# Fitting a nanobody to a Gfo/Idh/MocA-like oxidoreductase domain

A phenylalanine projecting from a helix is the most distinctive residue of this site, with several nanobody side chains gathered around its ring. It belongs to the target, a bacterial Gfo/Idh/MocA-like oxidoreductase N-terminal domain-containing protein. All structures here are computed, and the effects on binding are estimates that no experiment has tested.

Target sequence: MKAPLKFGVVGCETVSLRGLIPHLAQDDIADRVQLTALCDPISDRVEHAAHEYGVPHAFSSFDDFLERGDVDAITIASPIGLHFEQGMKALNAGKHVHFNKTMSVTT

Starting nanobody: EVQLVESGGGLVQTGGSLRLSCTASGSLFGVELMGWYRQVPGTQYELVAGIDSDGDKYYEDSVKGRFTISRDNAKNTLYLQMNSLKPEDTGMYYCAGIWVSLNEFSWGQGTQVTVSS

Structure prediction before any mutation:
Amino acid sequence: MKAPLKFGVVGCETVSLRGLIPHLAQDDIADRVQLTALCDPISDRVEHAAHEYGVPHAFSSFDDFLERGDVDAITIASPIGLHFEQGMKALNAGKHVHFNKTMSVTT
Amino acid sequence: EVQLVESGGGLVQTGGSLRLSCTASGSLFGVELMGWYRQVPGTQYELVAGIDSDGDKYYEDSVKGRFTISRDNAKNTLYLQMNSLKPEDTGMYYCAGIWVSLNEFSWGQGTQVTVSS
């Protein structure tokens, strides 16, 4: 009855890495929220983020992430041009979807 | 389930204009993301333009300054105004939308745009 909701994050660029991922990985909410998987097409970037925040699974393929990420809900923080395809695939896989607004590009 | 129907495609000469329309069978209330995709035969689908629930717009670099996406919620219709058309713009154009609150997405059947030299 109190199993945490398992989240995945797609996109590990600066905005996600500094705000979204650390927030979801906080210990004080771990009884309600568990950040289980990260996805980013750049393998070094996703592996570094997963290591830094203690996330169990890192994927460079979005399809692998959906299949093996063990998540209930997905926050899509990738570039806007990928949002519809990733959102459609996630909904088809039975996941809840949230889009994080990263369209205002910062370097 | 929301159904999307595209119209307004056709044959046009280089430099010409077309306006695509996409009419939803239901309300656009709660749509998080809508957009226009295109596929040149033998290639991958390419997001051409998008608009989110806040009205923020995205354009693929090759169409910036030539294409304009807009939405009329009262008519449940998404538009793509295409100006200064080039042969490279030829393809099947699809309207797509995601309604996060409904856990639904929809993808139309497409409208053909052909730009002759």
């Amino acid at each position: 009855m109190k199993a945490p909701l398992k989240f995945g994050v797609v996109g590990c660029e600066t905005v996600s890495l500094r705000g979204l991922i650390p927030h979801l990985a906080q210990d004080d909410i771990a009884d309600r929220v568990q950040l289980t998987a990260l996805c980013d097409p750049i393998s070094d970037r996703v592996e570094h983020a997963a290591h830094e925040y203690g996330v169990p699974h890192a994927f460079s393929s979005f399809d692998d992430f959906l299949e093996r990420g063990d998540v209930d809900a997905i926050t899509i923080a990738s570039p806007i041009g990928l949002h519809f395809e990733q959102g459609m695939k996630a909904l088809n896989a039975g996941k809840h979807v949230h889009f994080n607004k990263t369209m205002s590009v910062t370097t | 389930e929301v159904q999307l129907v595209e119209s307004g495609g056709g044959l046009v000469q280089t430099g010409g204009s077309l306006r695509l329309s996409c009419t939803a069978s239901g309300s656009l209330f709660g749509v998080e993301l809508m957009g226009w995709y295109r596929q040149v035969p033998g290639t991958q689908y390419e997001l051409v333009a998008g608009i989110d629930s806040d009205g923020d717009k995205y354009y693929e670099d090759s169409v910036k300054g030539r294409f304009t996406i807009s939405r009329d919620n009262a008519k449940n219709t998404l538009y793509l105004q295409m100006n200064s058309l080039k042969p490279e713009d030829t393809g099947m154009y699809y309207c797509a939308g995601i309604w996060v609150s409904l856990n639904e997405f929809s993808w139309g059947q497409g409208t053909q745009v052909t730009v002759s030299s």

Numbering runs sequentially along each chain, not by an antibody scheme. The phenylalanine, target Phe84, initially meets binder Leu33 in CDR1, Ala96 and Ile98 in CDR3, and framework Tyr37 and Trp107. The target also offers helical Met88, Leu91 and Asn92, Val97 and Phe99 on a strand, and Lys101 in a loop. Substitutions always refer to the binder, and each round starts from the best design so far.

## 1. Gly97Trp/Ile98Gln/Val100Leu/Phe105Tyr

In CDR3, Gly97 grazes target Phe84; Ile98 contacts Phe84, Gly87 and Phe99; Val100 meets Phe99; and Phe105 covers Met88, Leu91 and Asn92. Under these substitutions, predicted binding is worse, and the starting design stays. No reliable pose emerges. A bulky tryptophan or polar glutamine beside Phe84 could be responsible, but neither is tested alone.

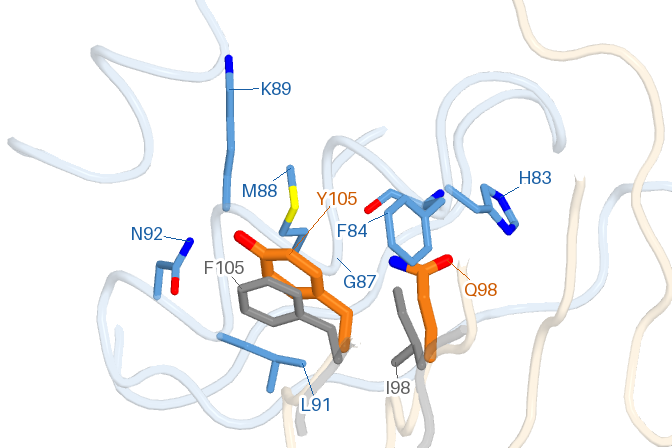
Ile98Gln and Phe105Tyr overlaid on the earlier pose, with old side chains gray, new ones orange, and target residues including Phe84, Met88 and Asn92 blue. Each close-up shows one of several predicted models, with close polar atoms joined by dashes; the text counts only contacts that most of the models share.

## 2. Glu104Met

Glu104 in CDR3 only brushes target Leu91. Given Glu104Met, the variant is expected to bind about as well as the starting design, which is retained. Methionine is equally peripheral, so its hydrophobic surface probably goes unused.

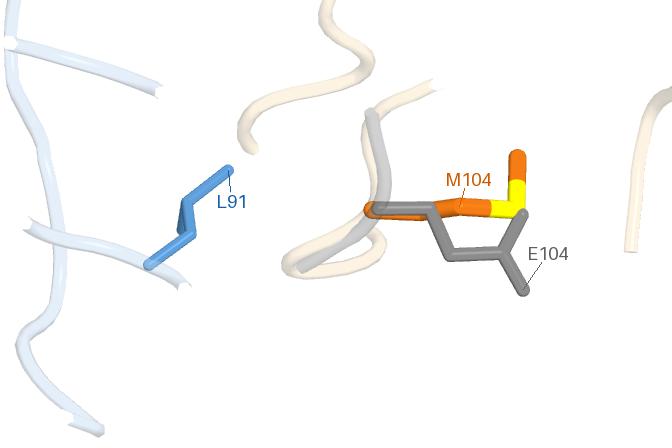
Glu104Met beside target Leu91.

## 3. Ala96Leu

Ala96 in CDR3 rests its methyl group against target Phe84. If the binder is given Ala96Leu, it is predicted to bind far better, and the substitution is carried forward. Leucine keeps Phe84 and also reaches target Met88. The longer nonpolar side chain probably fills space against the helix, outweighing the contacts lost between binder Tyr58 and target Ile80 and between binder Ile98 and target Gly87.

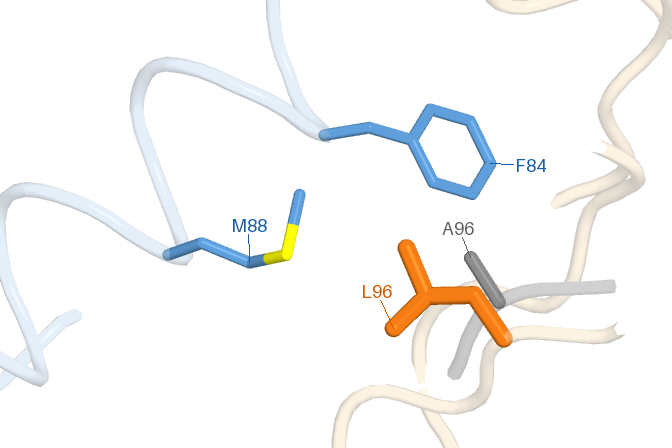
Ala96Leu with target Phe84 and Met88.

## 4. Gly50Glu/Lys57Leu/Leu96Ile/Ile98Pro

In CDR2, Gly50 skims target Phe84 and Lys57 skims Ile80. Leu96 and Ile98 both press on Phe84, and on Met88 and Phe99 respectively. With these four substitutions, modelled binding drops steeply, and none is kept. The variant cannot be placed with confidence. Proline may distort CDR3, or glutamate may bring charge too near the ring; their effects cannot be separated from the others.

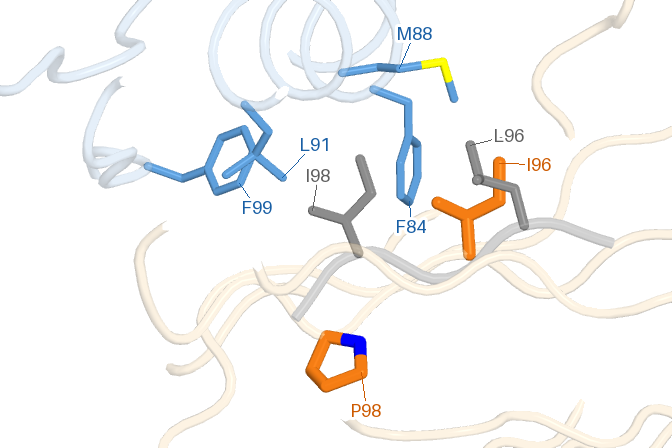
Leu96Ile and Ile98Pro with target Phe84, Met88, Leu91 and Phe99.

## 5. Leu33Arg

Leu33 in CDR1 lies among target His83, Phe84 and Phe99. Under Leu33Arg, predicted binding is far worse, so leucine stays. There is no dependable pose to inspect, but a long, charged side chain plausibly fits poorly among these rings and is costly to bury.

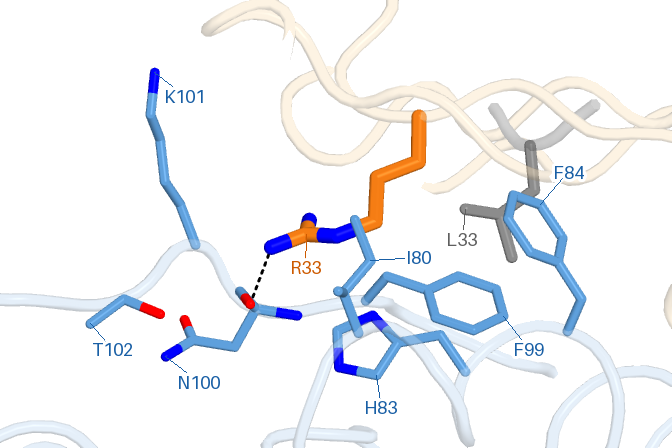
Leu33Arg with target residues including His83, Phe84, Phe99 and Lys101.

## 6. Phe105Tyr

Phe105 in CDR3 lies across target Met88, Leu91 and Asn92. Given Phe105Tyr, the variant is expected to surpass the best design so far in binding, and it takes that place. Tyrosine preserves the packing and adds a hydrogen bond to Asn92, the likely source of the gain; binder Asp54 also gains packing against target Lys101. The loss in round 1 therefore probably arises from the accompanying substitutions.

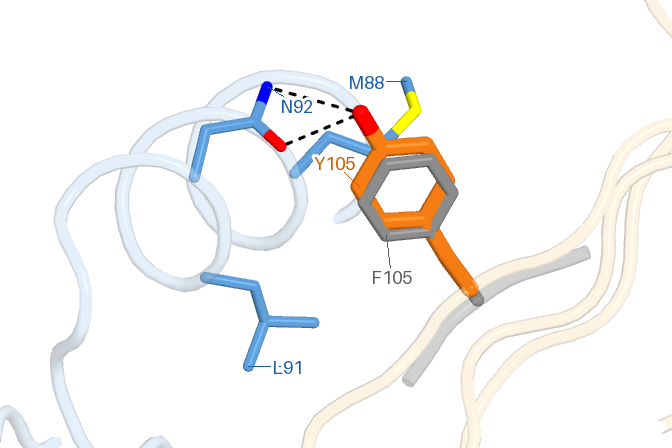
Phe105Tyr with target Met88, Leu91 and Asn92.

## 7. Leu33Ile

Leu33, against target His83, Phe84 and Phe99, is exchanged for its isomer. If the binder is given Leu33Ile, it is predicted to bind far worse, and the change is discarded. Isoleucine touches the same residues, while binder Tyr58 and Ile98 regain target Ile80 and Gly87 respectively. The contacts do not explain the loss, although branching nearer the backbone may strain the fit.

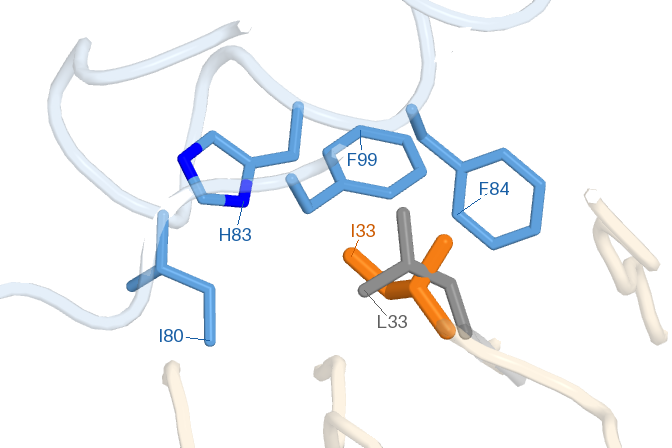
Leu33Ile with target Ile80, His83, Phe84 and Phe99.

## 8. Asn103Arg

Asn103 in CDR3 now hydrogen-bonds to target His96. With Asn103Arg, modelled binding holds about steady, and asparagine remains. Arginine leans on that histidine and hydrogen-bonds to the backbone of target Gly94, while binder Asp54 loses its salt bridge to target Lys101. Gains and losses may cancel.

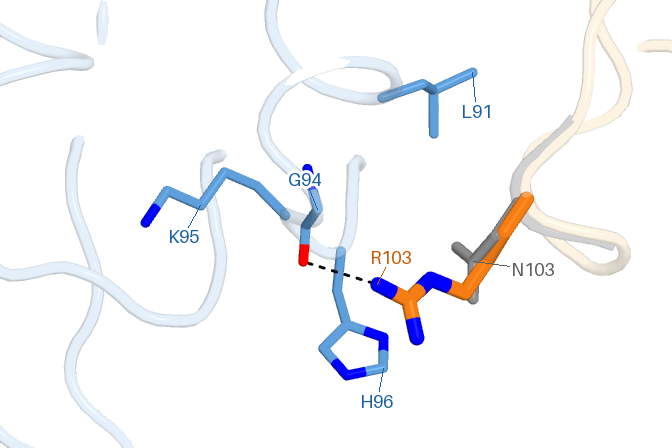
Asn103Arg with target Leu91, Gly94, Lys95 and His96.

## 9. Ser53Asp

Ser53 in CDR2 has no persistent contact with the target. Under Ser53Asp, predicted binding is essentially unaffected, and serine stays. Asp53 forms a salt bridge with target Lys101, and binder Leu33 gains target Ile80. However, binder Asp54 loses both its bridge and its packing with the lysine, suggesting that one aspartate merely replaces another.

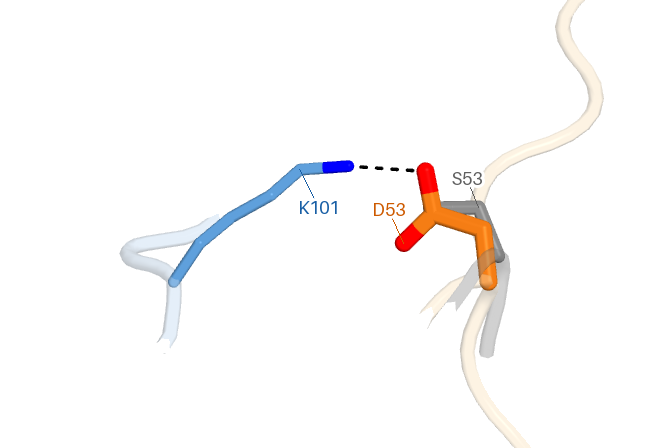
Ser53Asp beside target Lys101.

## 10. Glu104Ile

Glu104 remains at the margin, just reaching target Leu91. Given Glu104Ile, the variant is expected to roughly equal the best design so far in binding and is not adopted. Like methionine, isoleucine only grazes Leu91, apparently burying too little to matter.

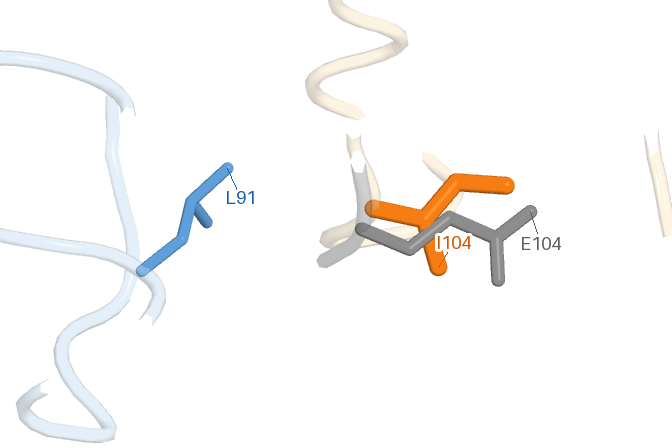
Glu104Ile beside target Leu91.

## 11. Asn103Glu

Asn103, hydrogen-bonded to target His96, becomes acidic. If the binder is given Asn103Glu, it is predicted to bind much as before, so asparagine is retained. Glutamate keeps the hydrogen bond. Since neutral, positive and negative residues fare alike, charge seems unimportant here.

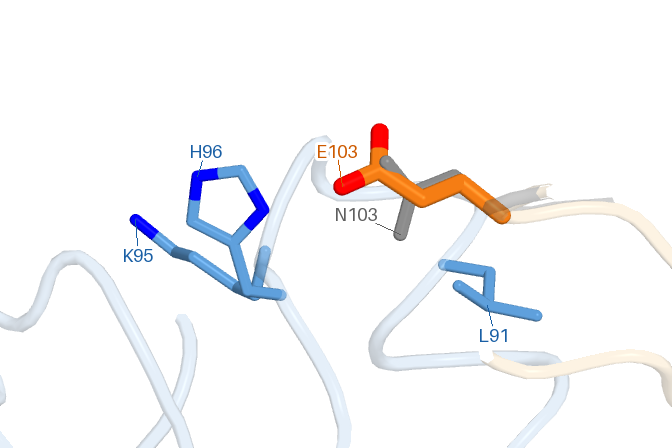
Asn103Glu with target Leu91, Lys95 and His96.

## 12. Gly35His

Gly35 in CDR1 makes slight contact with target Phe84. With Gly35His, computed binding falls sharply, and glycine stays. No trustworthy pose results. An imidazole ring probably intrudes on space needed by Phe84 or the binder side chains around it.

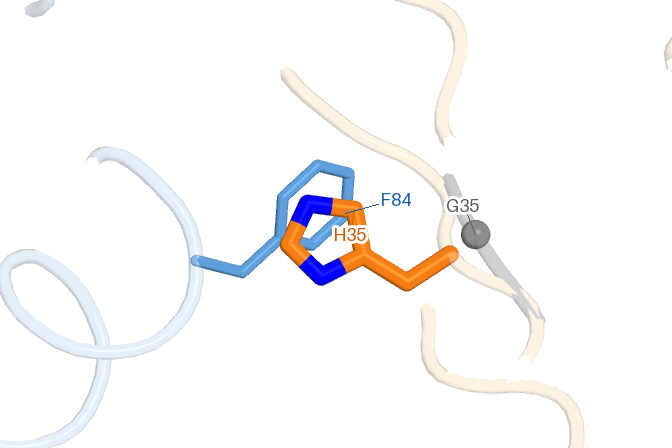
Gly35His overlaid on the earlier pose, beside target Phe84.

## 13. Glu32Asp/Lys57Thr/Val100Ala/Glu104Gly

Glu32 in CDR1 contacts target Phe99, and Val100 in CDR3 contacts Val97 and Phe99. Lys57 and Glu104 only brush target Ile80 and Leu91 respectively. Under these substitutions, predicted binding is better, and all four are carried forward. Each position keeps its partners, so the contacts leave the gain unexplained. Every new residue is smaller, which might ease crowding, but none can be credited individually.

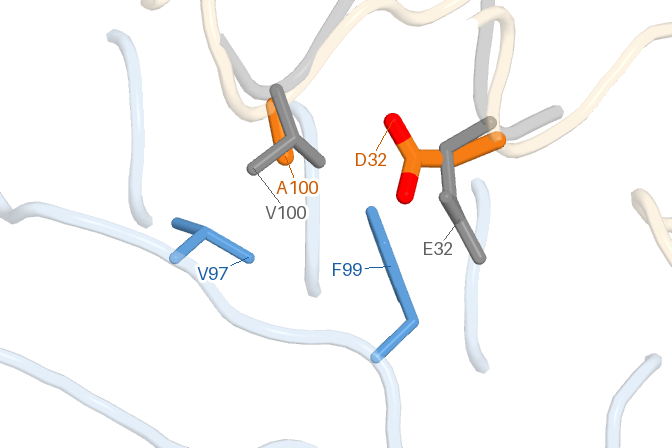
Val100Ala and Glu32Asp with target Val97 and Phe99.

## 14. Leu33Ile/Met34Leu/Leu96Ala/Gly104Arg

Leu33 meets target His83, Phe84 and Phe99, and Leu96 meets Phe84 and Met88. Met34 in CDR1 skims Phe84, as Gly104 does Leu91. Given these substitutions, the variant is expected to fall short of the best design so far in binding and is set aside.

Ile33 trades Phe99 for Ile80, Leu34 has no steady contact, Ala96 loses Met88, and Arg104 stays marginal. In the framework, Trp107 shifts from Met88 to Phe84, and Leu47 loses Phe84. Rounds 3 and 7 implicate positions 96 and 33, although the milder loss here suggests that their effects do not simply add.

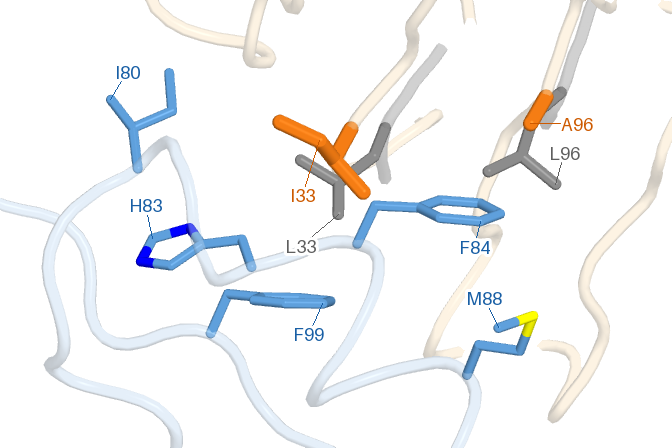
Leu33Ile and Leu96Ala with target Ile80, His83, Phe84, Met88 and Phe99.

## 15. Ser53Asp

Ser53 still lacks a stable target partner in the design from round 13. If this binder is given Ser53Asp, it is predicted to bind about the same, and serine stays. The salt bridge to target Lys101 forms again, now without losses elsewhere. Its attraction may be offset by the cost of removing water from both charges.

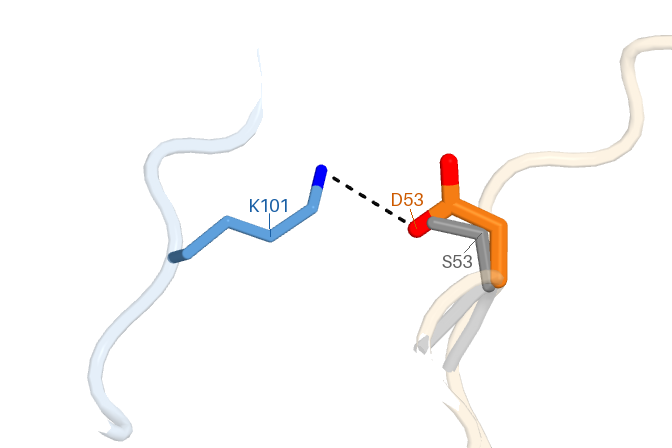
Ser53Asp with target Lys101.

## 16. Asp32Tyr/Ile51Val/Leu96Ile/Ala100Ile

Asp32 touches target Phe99, Ile51 in CDR2 grazes Phe84, Leu96 contacts Phe84 and Met88, and Ala100 meets Val97 and Phe99. With this combination, modelled binding drops greatly, and nothing is kept. Tyr32 retains Phe99 and hydrogen-bonds to target His83, Ile96 keeps both partners, and binder Leu33 gains Ile80. Val51 loses its slight contact, and Ile100 loses Val97. Added bulk near Phe99 or altered branching at position 96 may be responsible, but the contacts do not settle it.

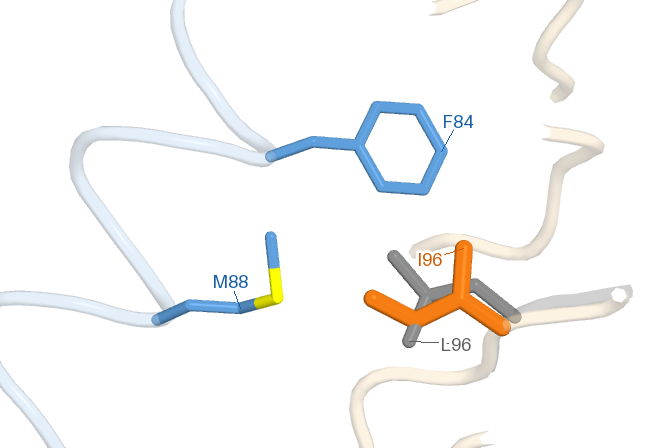
Leu96Ile with target Phe84 and Met88.

## 17. Leu33Tyr/Asp54Tyr/Ala100Trp/Tyr105Trp

Leu33 sits against target His83, Phe84 and Phe99, Asp54 against Lys101, Ala100 against Val97 and Phe99, and Tyr105 against Met88, Leu91 and Asn92. Under these substitutions, predicted binding is far worse, and the variant is discarded. Its placement is uncertain. Four larger aromatic residues may overfill the interface, and tryptophan lacks the hydroxyl introduced in round 6.

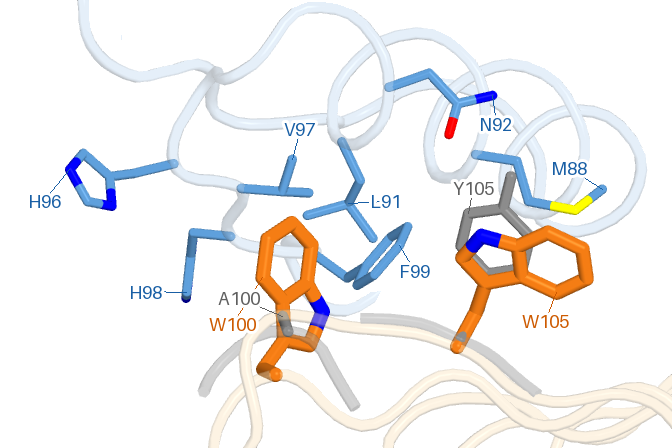
Tyr105Trp and Ala100Trp overlaid on the earlier pose, with target residues including Met88, Asn92, Val97 and Phe99.

## 18. Asp32Thr/Met34Ser/Ala100Pro/Tyr105Leu

Asp32 and Ala100 share target Phe99, with Ala100 also reaching Val97. Met34 brushes Phe84, while Tyr105 covers Met88 and Leu91 and bonds to Asn92. Given these substitutions, the variant is expected to fall far short of the best design so far in binding and is dropped. No convincing pose is found. Leucine removes both ring and hydroxyl at position 105, though the other changes may contribute.

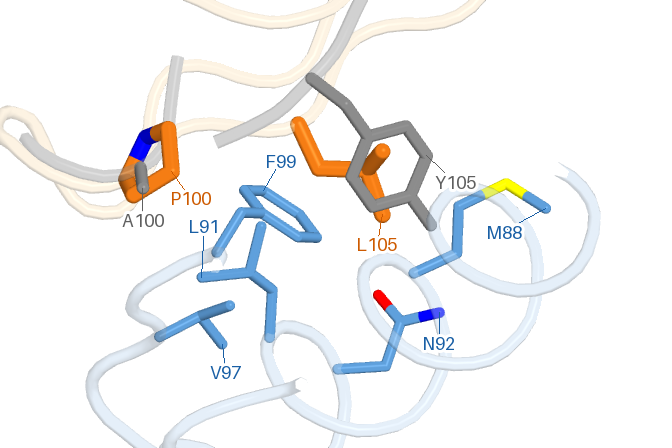
Tyr105Leu and Ala100Pro with target Met88, Leu91, Asn92, Val97 and Phe99.

## 19. Met34Glu

Met34 has only glancing contact with target Phe84. If the binder is given Met34Glu, it is predicted to bind far worse, so methionine stays. Glutamate touches Phe84 just as lightly, leaving the loss unexplained by contacts. This position usually points into a nanobody's core, where a charge could disturb the support for neighbouring Leu33.

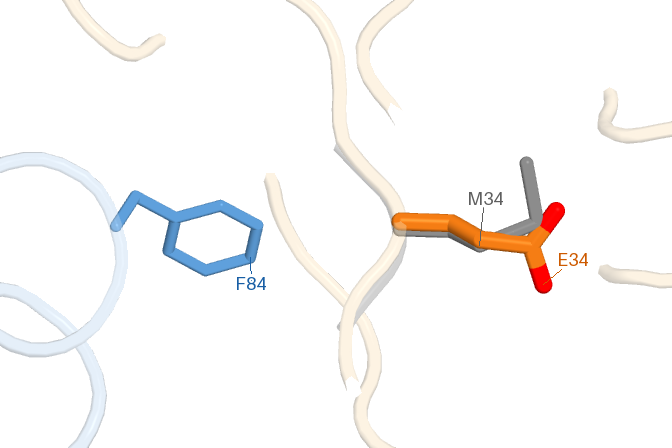
Met34Glu beside target Phe84.

## The resulting design and what the target favors

The best design overall comes from round 13 and carries Glu32Asp/Lys57Thr/Ala96Leu/Val100Ala/Glu104Gly/Phe105Tyr. It is predicted to bind far better than the start, with moderate confidence in the modelled interface.

Final nanobody: EVQLVESGGGLVQTGGSLRLSCTASGSLFGVDLMGWYRQVPGTQYELVAGIDSDGDTYYEDSVKGRFTISRDNAKNTLYLQMNSLKPEDTGMYYCLGIWASLNGYSWGQGTQVTVSS

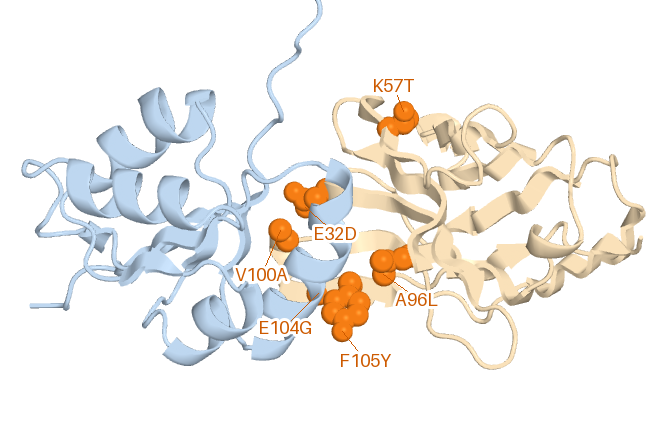
The whole final complex, with the target pale blue, the binder pale orange, and side chains that differ from the start as orange spheres.

The predictions favor a closely fitted, nonpolar surround for target Phe84, built from binder Leu33, Tyr37, Leu47, Leu96 and Ile98. Position 33 prefers leucine even to its isomer, and leucine at 96 extends the packing to target Met88, which binder Trp107 also touches. Position 105 favors tyrosine, whose ring covers the helix while it hydrogen-bonds to target Asn92. Near target Phe99, the small binder residues Asp32 and Ala100 are favored, though only as part of a group.

The predictions argue against arginine or isoleucine at binder position 33, an acid at 34, and bulk at 35. Less directly, they disfavor replacing Ile98 with glutamine or proline, or enlarging several contact residues at once. At the rim, a new salt bridge at 53, either charge at 103 and hydrophobic residues at 104 bring no predicted gain.